# Shaping a nanobody against TsaE

The starting design is a 114-residue nanobody (VHH) modelled against TsaE, a tRNA threonylcarbamoyladenosine biosynthesis protein from Gammaproteobacteria.

Starting nanobody: QVQLVESGGGLVQAGGSLRLSCAASGSIANAYSMGWYRQAPGKQRELVAAIVSKHLIVYADSVKGRFTLSRDNAKNTVYLQMNSLKPEDTAVYYCNVTDGYEYWGQGTQVTVSS

Target: MPRPAISSRRSRASGACWPRTLRAVCPRCSTVTPPAPDPAWQLAVPDESAVARLAAAFAAELRPPMVVYLVGDLGAGKTTFARAYVHALGFEGYVKSPSYGLLETYETGGQCVLHLDLYRIEDPEELEYLAIRDLYRGNSVLLVEWPDRGANYLPIPDLVLEFSETNESRFIRCTAHSEAGRGLAKAVSDAG

In silico complex, binder last:
């Protein structure tokens, strides 16, 4: 059942004439549309424990299917996040980096986690041979490290996690790119 | 406060081209994401193209190879070049920018006639 809460309530906080009556400009819209709270957020993650706590929050809130891009430099915490996510779903085995084989899969917690690492990919067309489209189903979670190396051969993300470092502080920024991603980003932010 | 103003929409025949522009009233240099969504009548708003991290641009499958997203930080403007337009591209196109807050334009209508 579709929720009317998506449609217009947030716009009302931004001004009564958003987006409509008019015209290139409603007089009130032209002055300012106050920004709506962004379901995207940024969190300081000073150590691997903080990354693991965030991954556990995602594991608790995420409802497949979901495509998540993990963006950042080597050593930024992307694989730590993916490993912690799989463990938070109850997987007890060793979670290895897929950087040489490109893809590792885990059946756990009612999900099929597809962990893709494109660091060593030479030709993005190789993704067609992995049959990701066929493996990505209703219970799937696709975690993609180094998605820019996949060019146009990846599904669009629901959510992007950007791992960064500024002045020796480490951060993860979460940005949603679909309705499902917005729901997840909000749920994780609310869980705190 | 950032205001986004879209322009460049209109009526075009199938196979034609349009270039959408989204001018921001403030700097977009610190934006986390910027791009275009569209909503056809009776459909959910969907991502068309977005810069989602620094230089990473994503495109919906339905527009890959036909649409090109770009930006000009000096002009605080995001562009969508739409080539080989199809009737299925008919929608209201919305500019979206996020920088810790989410901003939407009012939308510009694109109508592709067969």
């Amino acid at each position: 059942m579709p929720r009317p809460a998506i449609s217009s309530r947030r716009s009302r906080a931004s001004g009564a004439c958003w987006p409509r009556t008019l015209r290139a400009v409603c007089p009130r819209c032209s002055t300012v549309t106050p920004p709506a709270p962004d379901p995207a957020w940024q969190l300081a993650v000073p150590d691997e424990s903080a990354v693991a706590r965030l991954a556990a929050a995602f594991a608790a809130e995420l409802r497949p299917p979901m495509v998540v891009y993990l963006v950042g430099d080597l050593g930024a915490g992307k694989t730590t996040f993916a490993r912690a996510y799989v463990h938070a779903l109850g997987f007890e085995g060793y979670v290895k980096s897929p950087s040489y084989g490109l893809l590792e899969t885990y059946e756990t917690g009612g999900q099929c986690v597809l962990h893709l690492d494109l660091y060593r990919i030479e030709d993005p067309e190789e993704l067609e041979y992995l049959a990701i489209r066929d493996l990505y189903r209703g219970n799937s979670v696709l975690l993609v490290e180094w998605p820019d190396r996949g060019a146009n051969y990846l599904p669009i993300p629901d959510l992007v996690l950007e791992f960064s470092e500024t002045n020796e502080s480490r951060f993860i920024r979460c940005t949603a790119h679909s309705e499902a991603g917005r729901g997840l980003a909000k749920a994780v932010s609310d869980a705190g | 406060q950032v205001q986004l103003v879209e322009s460049g929409g209109g009526l075009v025949q199938a196979g034609g081209s349009l270039r959408l522009s989204c001018a921001a009233s403030g700097s977009i240099a610190n934006a986390y994401s910027m791009g275009w969504y569209r909503q056809a009548p009776g459909k959910q708003r969907e991502l068309v193209a977005a810069i989602v991290s620094k230089h990473l641009i994503v495109y919906a499958d339905s527009v890959k190879g036909r649409f090109t997203l770009s930006r000009d930080n000096a002009k605080n403007t995001v562009y969508l070049q739409m080539n080989s337009l199809k009737p299925e591209d008919t929608a209201v196109y919305y500019c979206n920018v996020t920088d810790g807050y989410e901003y939407w334009g009012q939308g510009t209508q694109v109508t592709v006639s067969s």

All structures and outcomes here come from computation, not measurement. Residues are numbered sequentially along each chain, without an antibody scheme.

The binder leans mainly on its CDR2 loop. Val52 rests against target Val160 and His177, Leu56 against Tyr69, Pro147 and Asp148, and Val58 against Pro157, while Ser53 meets Val71 and hydrogen-bonds to Glu162. Elsewhere, binder Tyr32 lies against target Arg173, and framework Lys64 hydrogen-bonds to the target backbone at Asn152 and Leu154. Binder Glu102 forms a salt bridge with target Arg182 but sits near the like-charged Asp38.

Each variant is compared with the template, the best design so far.

## 1. Y32R

Binder Tyr32, in CDR1, lies against target Arg173. What happens when it becomes arginine?

Prediction: The variant scores far below the template, and the model cannot place it reliably. An aromatic ring is a good partner for arginine, whereas a second positive charge probably repels it.

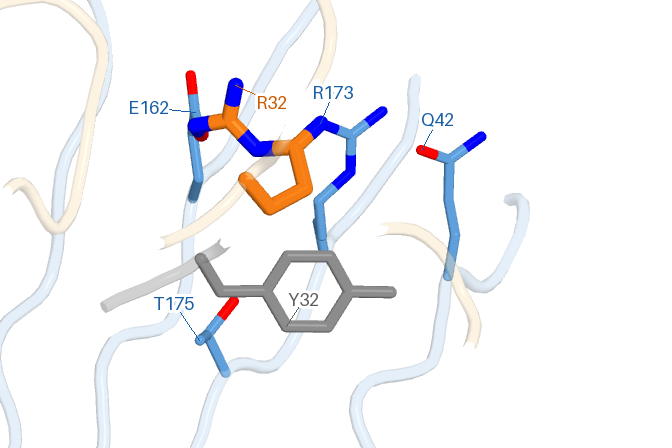
Y32R near target Glu162, Arg173 and Thr175, with the old side chain gray, the new one orange and target residues blue. Only one of the repeated predictions is pictured each time, with dashes for its possible hydrogen bonds; the text follows the consensus of the predictions, so the two can differ.

## 2. I57P

Binder Ile57, in CDR2, makes no consistent contact with the target. How does proline fare here?

Prediction: The predicted effect is positive, and I57P joins the template. Pro57 has no regular partner either, but the binder shifts and its Glu102 escapes the repulsion from target Asp38. Proline restricts the backbone, so it may help by setting the loop's shape.

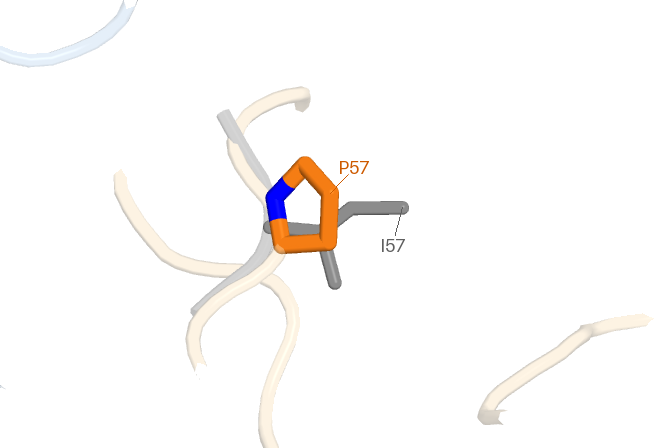
I57P, with no target residue close enough to be drawn.

## 3. H55R

Binder His55, also in CDR2, has no lasting target contact. What does arginine do in its place?

Prediction: The mutation is computed to be strongly unfavorable, leaving no dependable binding pose. The contacts do not explain why.

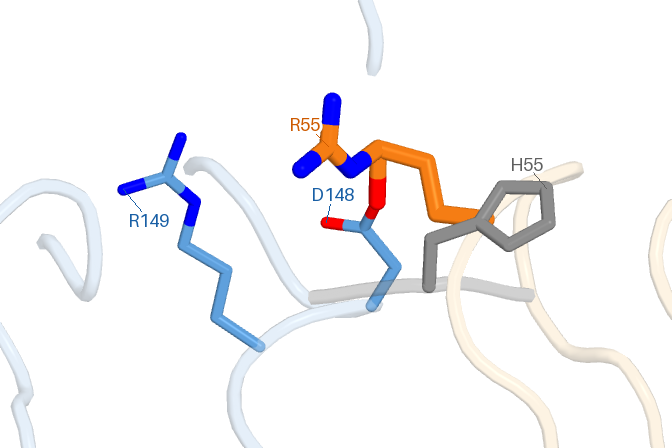
H55R beside target Asp148 and Arg149.

## 4. D99E

Binder Asp99, in CDR3, grazes target Asp38. Glutamate keeps the charge and adds a carbon. What follows?

Prediction: The variant scores about level with the template and is not kept. Glu99 finds no consistent partner. As the pose moves, binder Tyr32 gains a hydrogen bond to target Arg173 but leaves Thr175, and binder Tyr103 leaves target Pro35. These changes may cancel out.

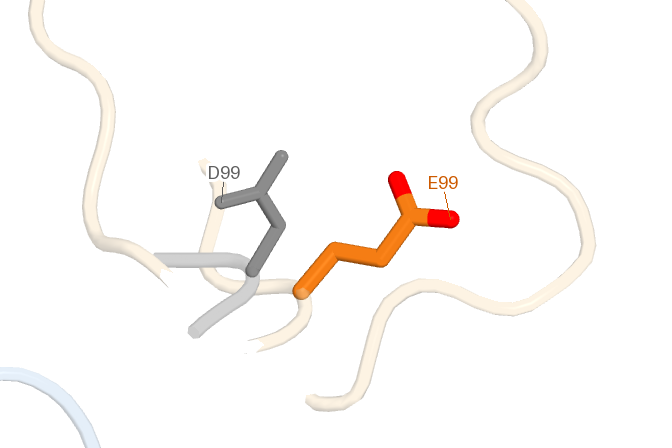
D99E, with no target residue within drawing range.

## 5. G100I

The backbone of binder Gly100, in CDR3, hydrogen-bonds to target Asp38. How does isoleucine compare?

Prediction: By the model, this variant is less likely to bind. Ile100 loses that bond and only brushes target Pro37 and Arg173. The binder moves, breaking the hydrogen bond from its Tyr37 to target Arg182 and lifting its Tyr103 off Pro35. The bulky, branched side chain probably displaces the loop.

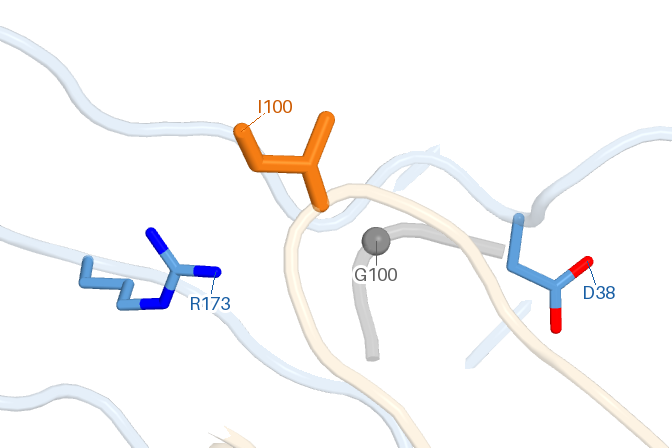
G100I with target Asp38 and Arg173.

## 6. V52G

Binder Val52, in CDR2, nestles against target Val160 and His177. What if glycine removes its side chain?

Prediction: This is predicted to destabilize the complex severely, and no reliable pose emerges. Glycine likely leaves a gap in the nonpolar contact and loosens the loop.

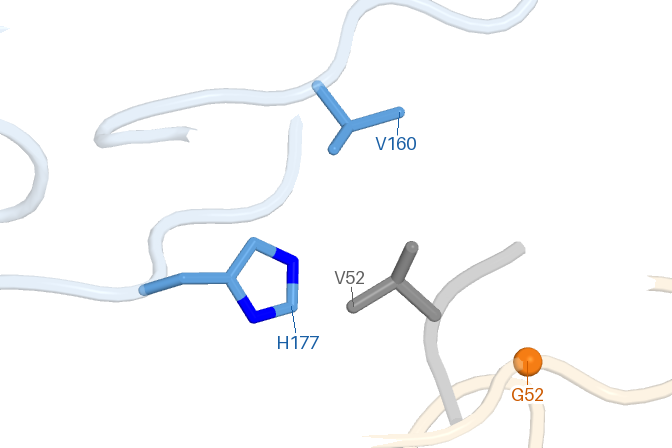
V52G laid onto the template's pose, with target Val160 and His177.

## 7. E102D

Binder Glu102, in CDR3, forms a salt bridge with target Arg182. What is the effect of the shorter aspartate?

Prediction: The predicted effect is strongly negative. Asp102 keeps the salt bridge, but the pose changes: binder Tyr37 loses its hydrogen bond to Arg182, and binder Tyr103 parts from target Pro35. Holding the bridge with a shorter arm may pull nearby contacts out of line.

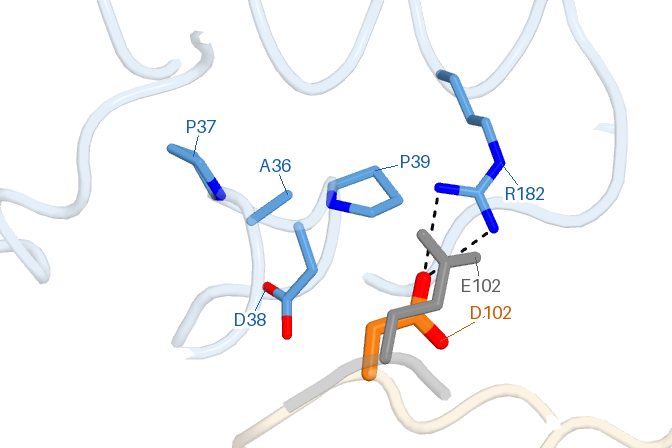
E102D with target Asp38, Pro39 and Arg182.

## 8. L56I

Binder Leu56, in CDR2, sits against target Tyr69, Pro147 and Asp148. How does its isomer isoleucine fare?

Prediction: The variant scores above the template and replaces it. Ile56 contacts target Val71 and Asp148. In the adjusted pose, binder Val58 takes over the contact with Tyr69, while binder Tyr32 leaves target Thr175. Branching closer to the backbone may let CDR2 fit this largely nonpolar patch more snugly.

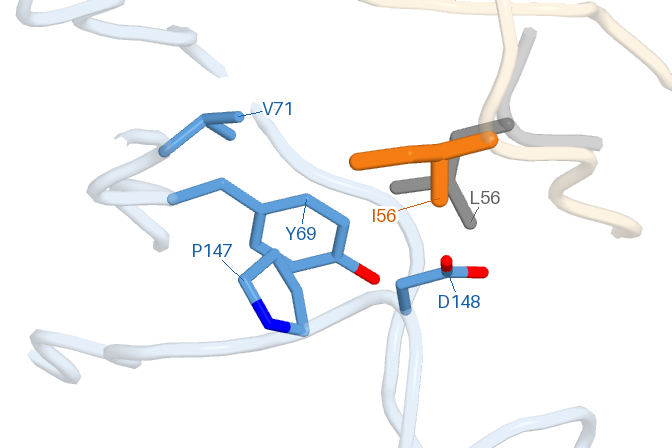
L56I among target Tyr69, Val71, Pro147 and Asp148.

## 9. G100A

In the current template, binder Gly100 only skims target Asp38, Pro39 and Ala40. What does alanine's methyl group do?

Prediction: The computed effect is roughly neutral, so glycine stays. The pose shifts, and Ala100 lightly touches Pro39 and Ala40. There seems to be room for a methyl group, though less for the isoleucine tried earlier.

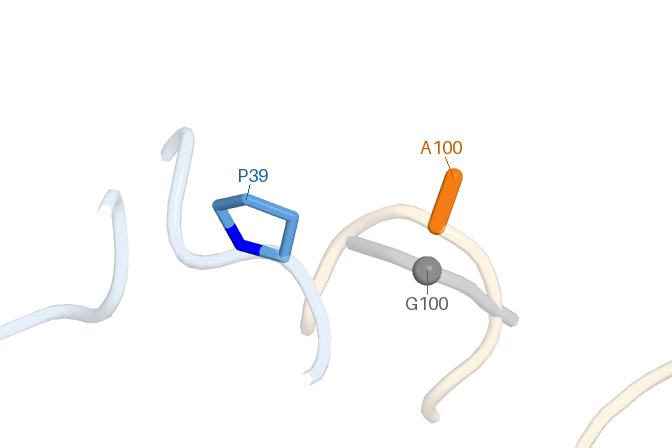
G100A near target Pro39, with the template laid onto the new pose.

## 10. I56P

Binder Ile56 presses against target Val71 and Asp148. What happens with proline here, next to the binder's Pro57?

Prediction: The model finds this variant far less likely to bind and gives it no trustworthy pose. Consecutive prolines may distort CDR2, and the compact ring probably cannot fill isoleucine's space.

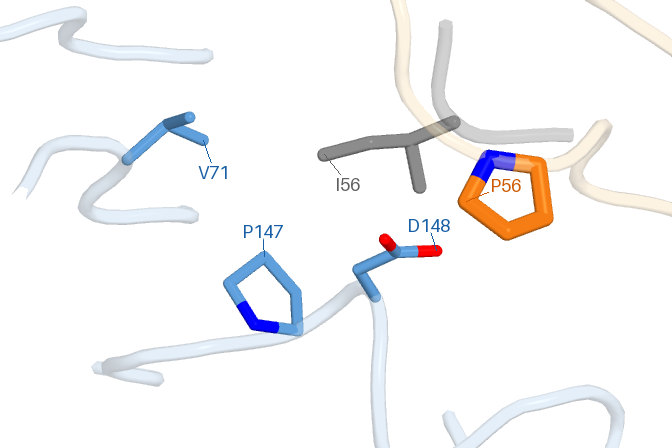
I56P laid onto the template's pose, with target Val71, Pro147 and Asp148.

## 11. S33G

Binder Ser33, in CDR1, makes glancing contact with target Thr175 and His177. How does glycine compare?

Prediction: The variant scores far below the template. The binder shifts, and Gly33 has no consistent target contact. So faint a lost contact hardly explains the drop, although added backbone flexibility might.

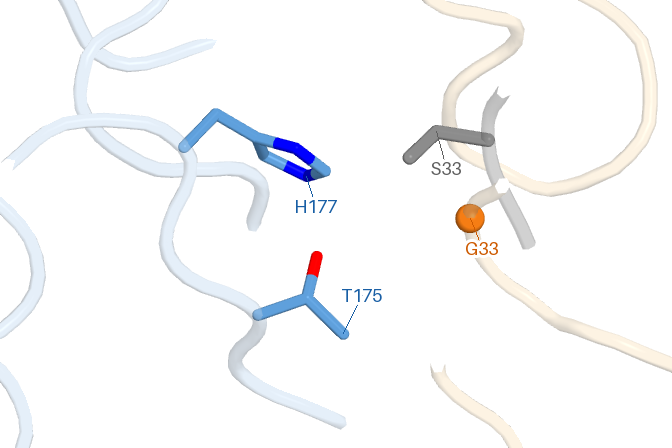
S33G beside target Thr175 and His177.

## 12. S33Y

What if binder Ser33, just reaching target Thr175 and His177, becomes tyrosine instead?

Prediction: The mutation is computed to be highly unfavorable, with no convincing pose. The ring may be too large for the space. Together with the glycine result, this suggests the position needs a side chain, but a small one.

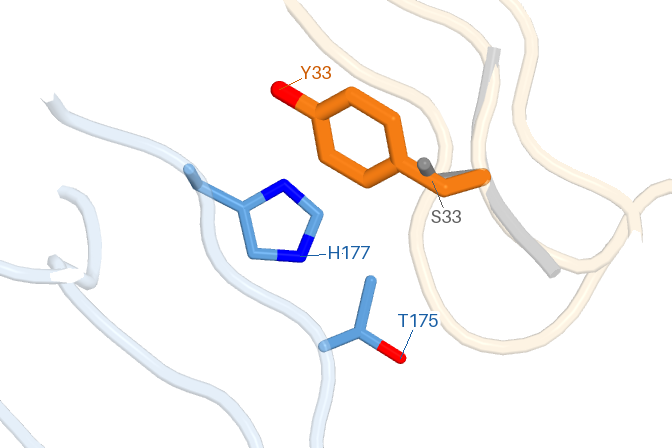
S33Y laid onto the template's pose, with target Thr175 and His177.

## 13. T98I

Binder Thr98, in CDR3, brushes target Ala40 and Thr175. What comes of swapping it for isoleucine?

Prediction: T98I is predicted to stabilize the complex and is carried forward. The pose adjusts, and Ile98 settles against Thr175. Isoleucine keeps threonine's branching but trades the hydroxyl for an ethyl group, which probably covers the nonpolar part of Thr175 better.

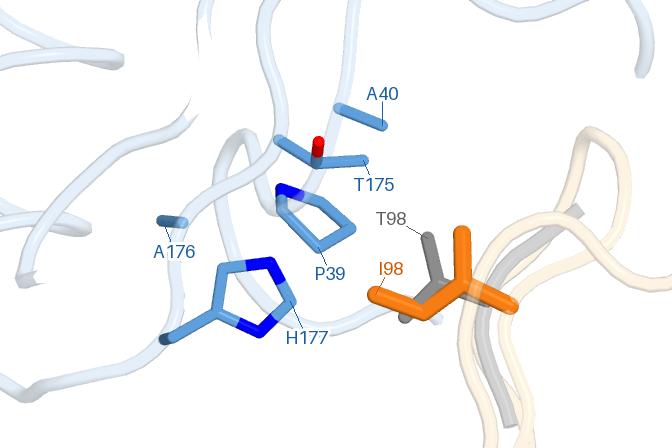
T98I with target Ala40, Thr175 and their neighbors.

## 14. V52T

Binder Val52 still rests on target Val160 and His177. How does the similarly shaped threonine fare?

Prediction: The predicted effect is large and negative, and the binder's placement becomes uncertain. Threonine replaces a methyl with a hydroxyl, which is probably costly to bury against Val160. With V52G, this suggests that both bulk and nonpolar character matter.

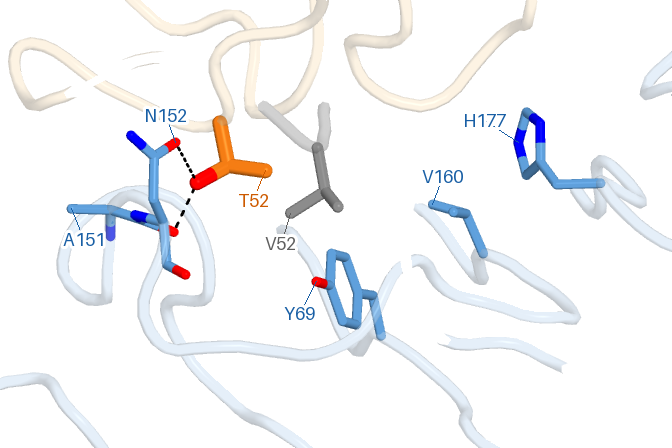
V52T with target Tyr69, Val160, His177 and nearby residues.

## 15. I98E

Binder Ile98 lies against target Thr175. What happens when it becomes glutamate?

Prediction: The variant scores below the template, so isoleucine stays. In the shifted pose, Glu98 only grazes target Ala40, Thr175 and Ala176. It seems to give up close packing without finding a positive partner for its charge.

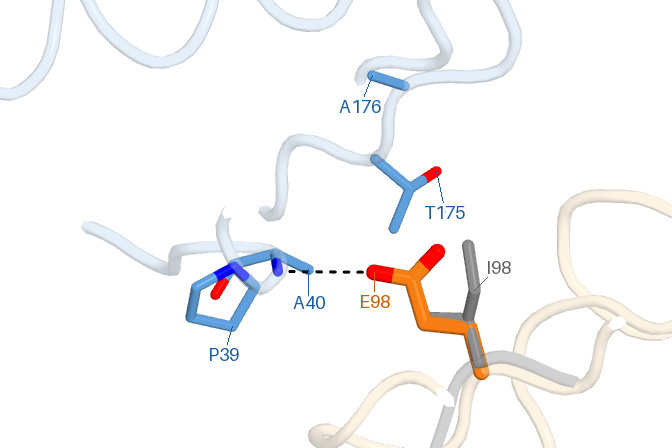
I98E near target Ala40, Thr175 and Ala176, with the template laid onto the new pose.

## The resulting design and what TsaE favors

The best design carries L56I, I57P and T98I. It scores far above the start, and its interface is predicted with confidence.

Final nanobody: QVQLVESGGGLVQAGGSLRLSCAASGSIANAYSMGWYRQAPGKQRELVAAIVSKHIPVYADSVKGRFTLSRDNAKNTVYLQMNSLKPEDTAVYYCNVIDGYEYWGQGTQVTVSS

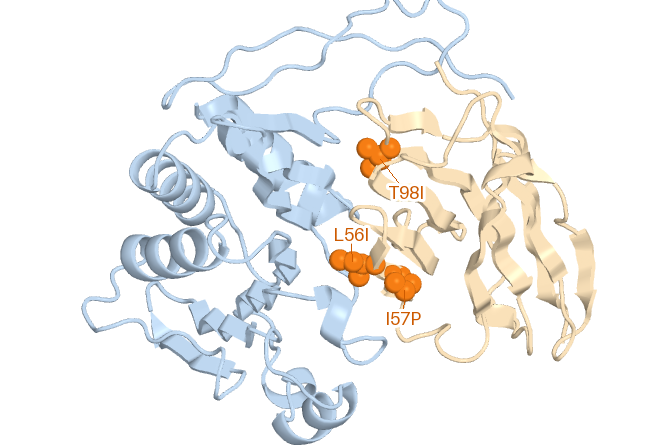
The whole final complex, with the target pale blue, the binder pale orange and side chains that differ from the start as orange spheres.

The predictions favor a largely nonpolar grip from the binder's CDR2: Val52 on target Val160 and His177, and Val58 on target Tyr69, Ile156 and Pro157. Binder Ser53 meets target Val71, while binder His55 and Ile56 lie against target Asp148. Isoleucine is preferred to leucine at binder position 56, and proline at 57 appears to help indirectly.

Around this core, the model favors an aromatic Tyr32 against target Arg173, a small Ser33, and a nonpolar Ile98 on target Thr175. Binder Glu102 seems to need its full length to share target Arg182 with framework Tyr37. Framework Leu47 on target Ile156 and Lys64 on the target backbone also make contact, though no variant tests them.

The predictions argue against arginine at binder positions 32 or 55, glycine or tyrosine at 33, glycine or threonine at 52, proline at 56, glutamate at 98, a bulky residue at 100, and a shorter acid at 102.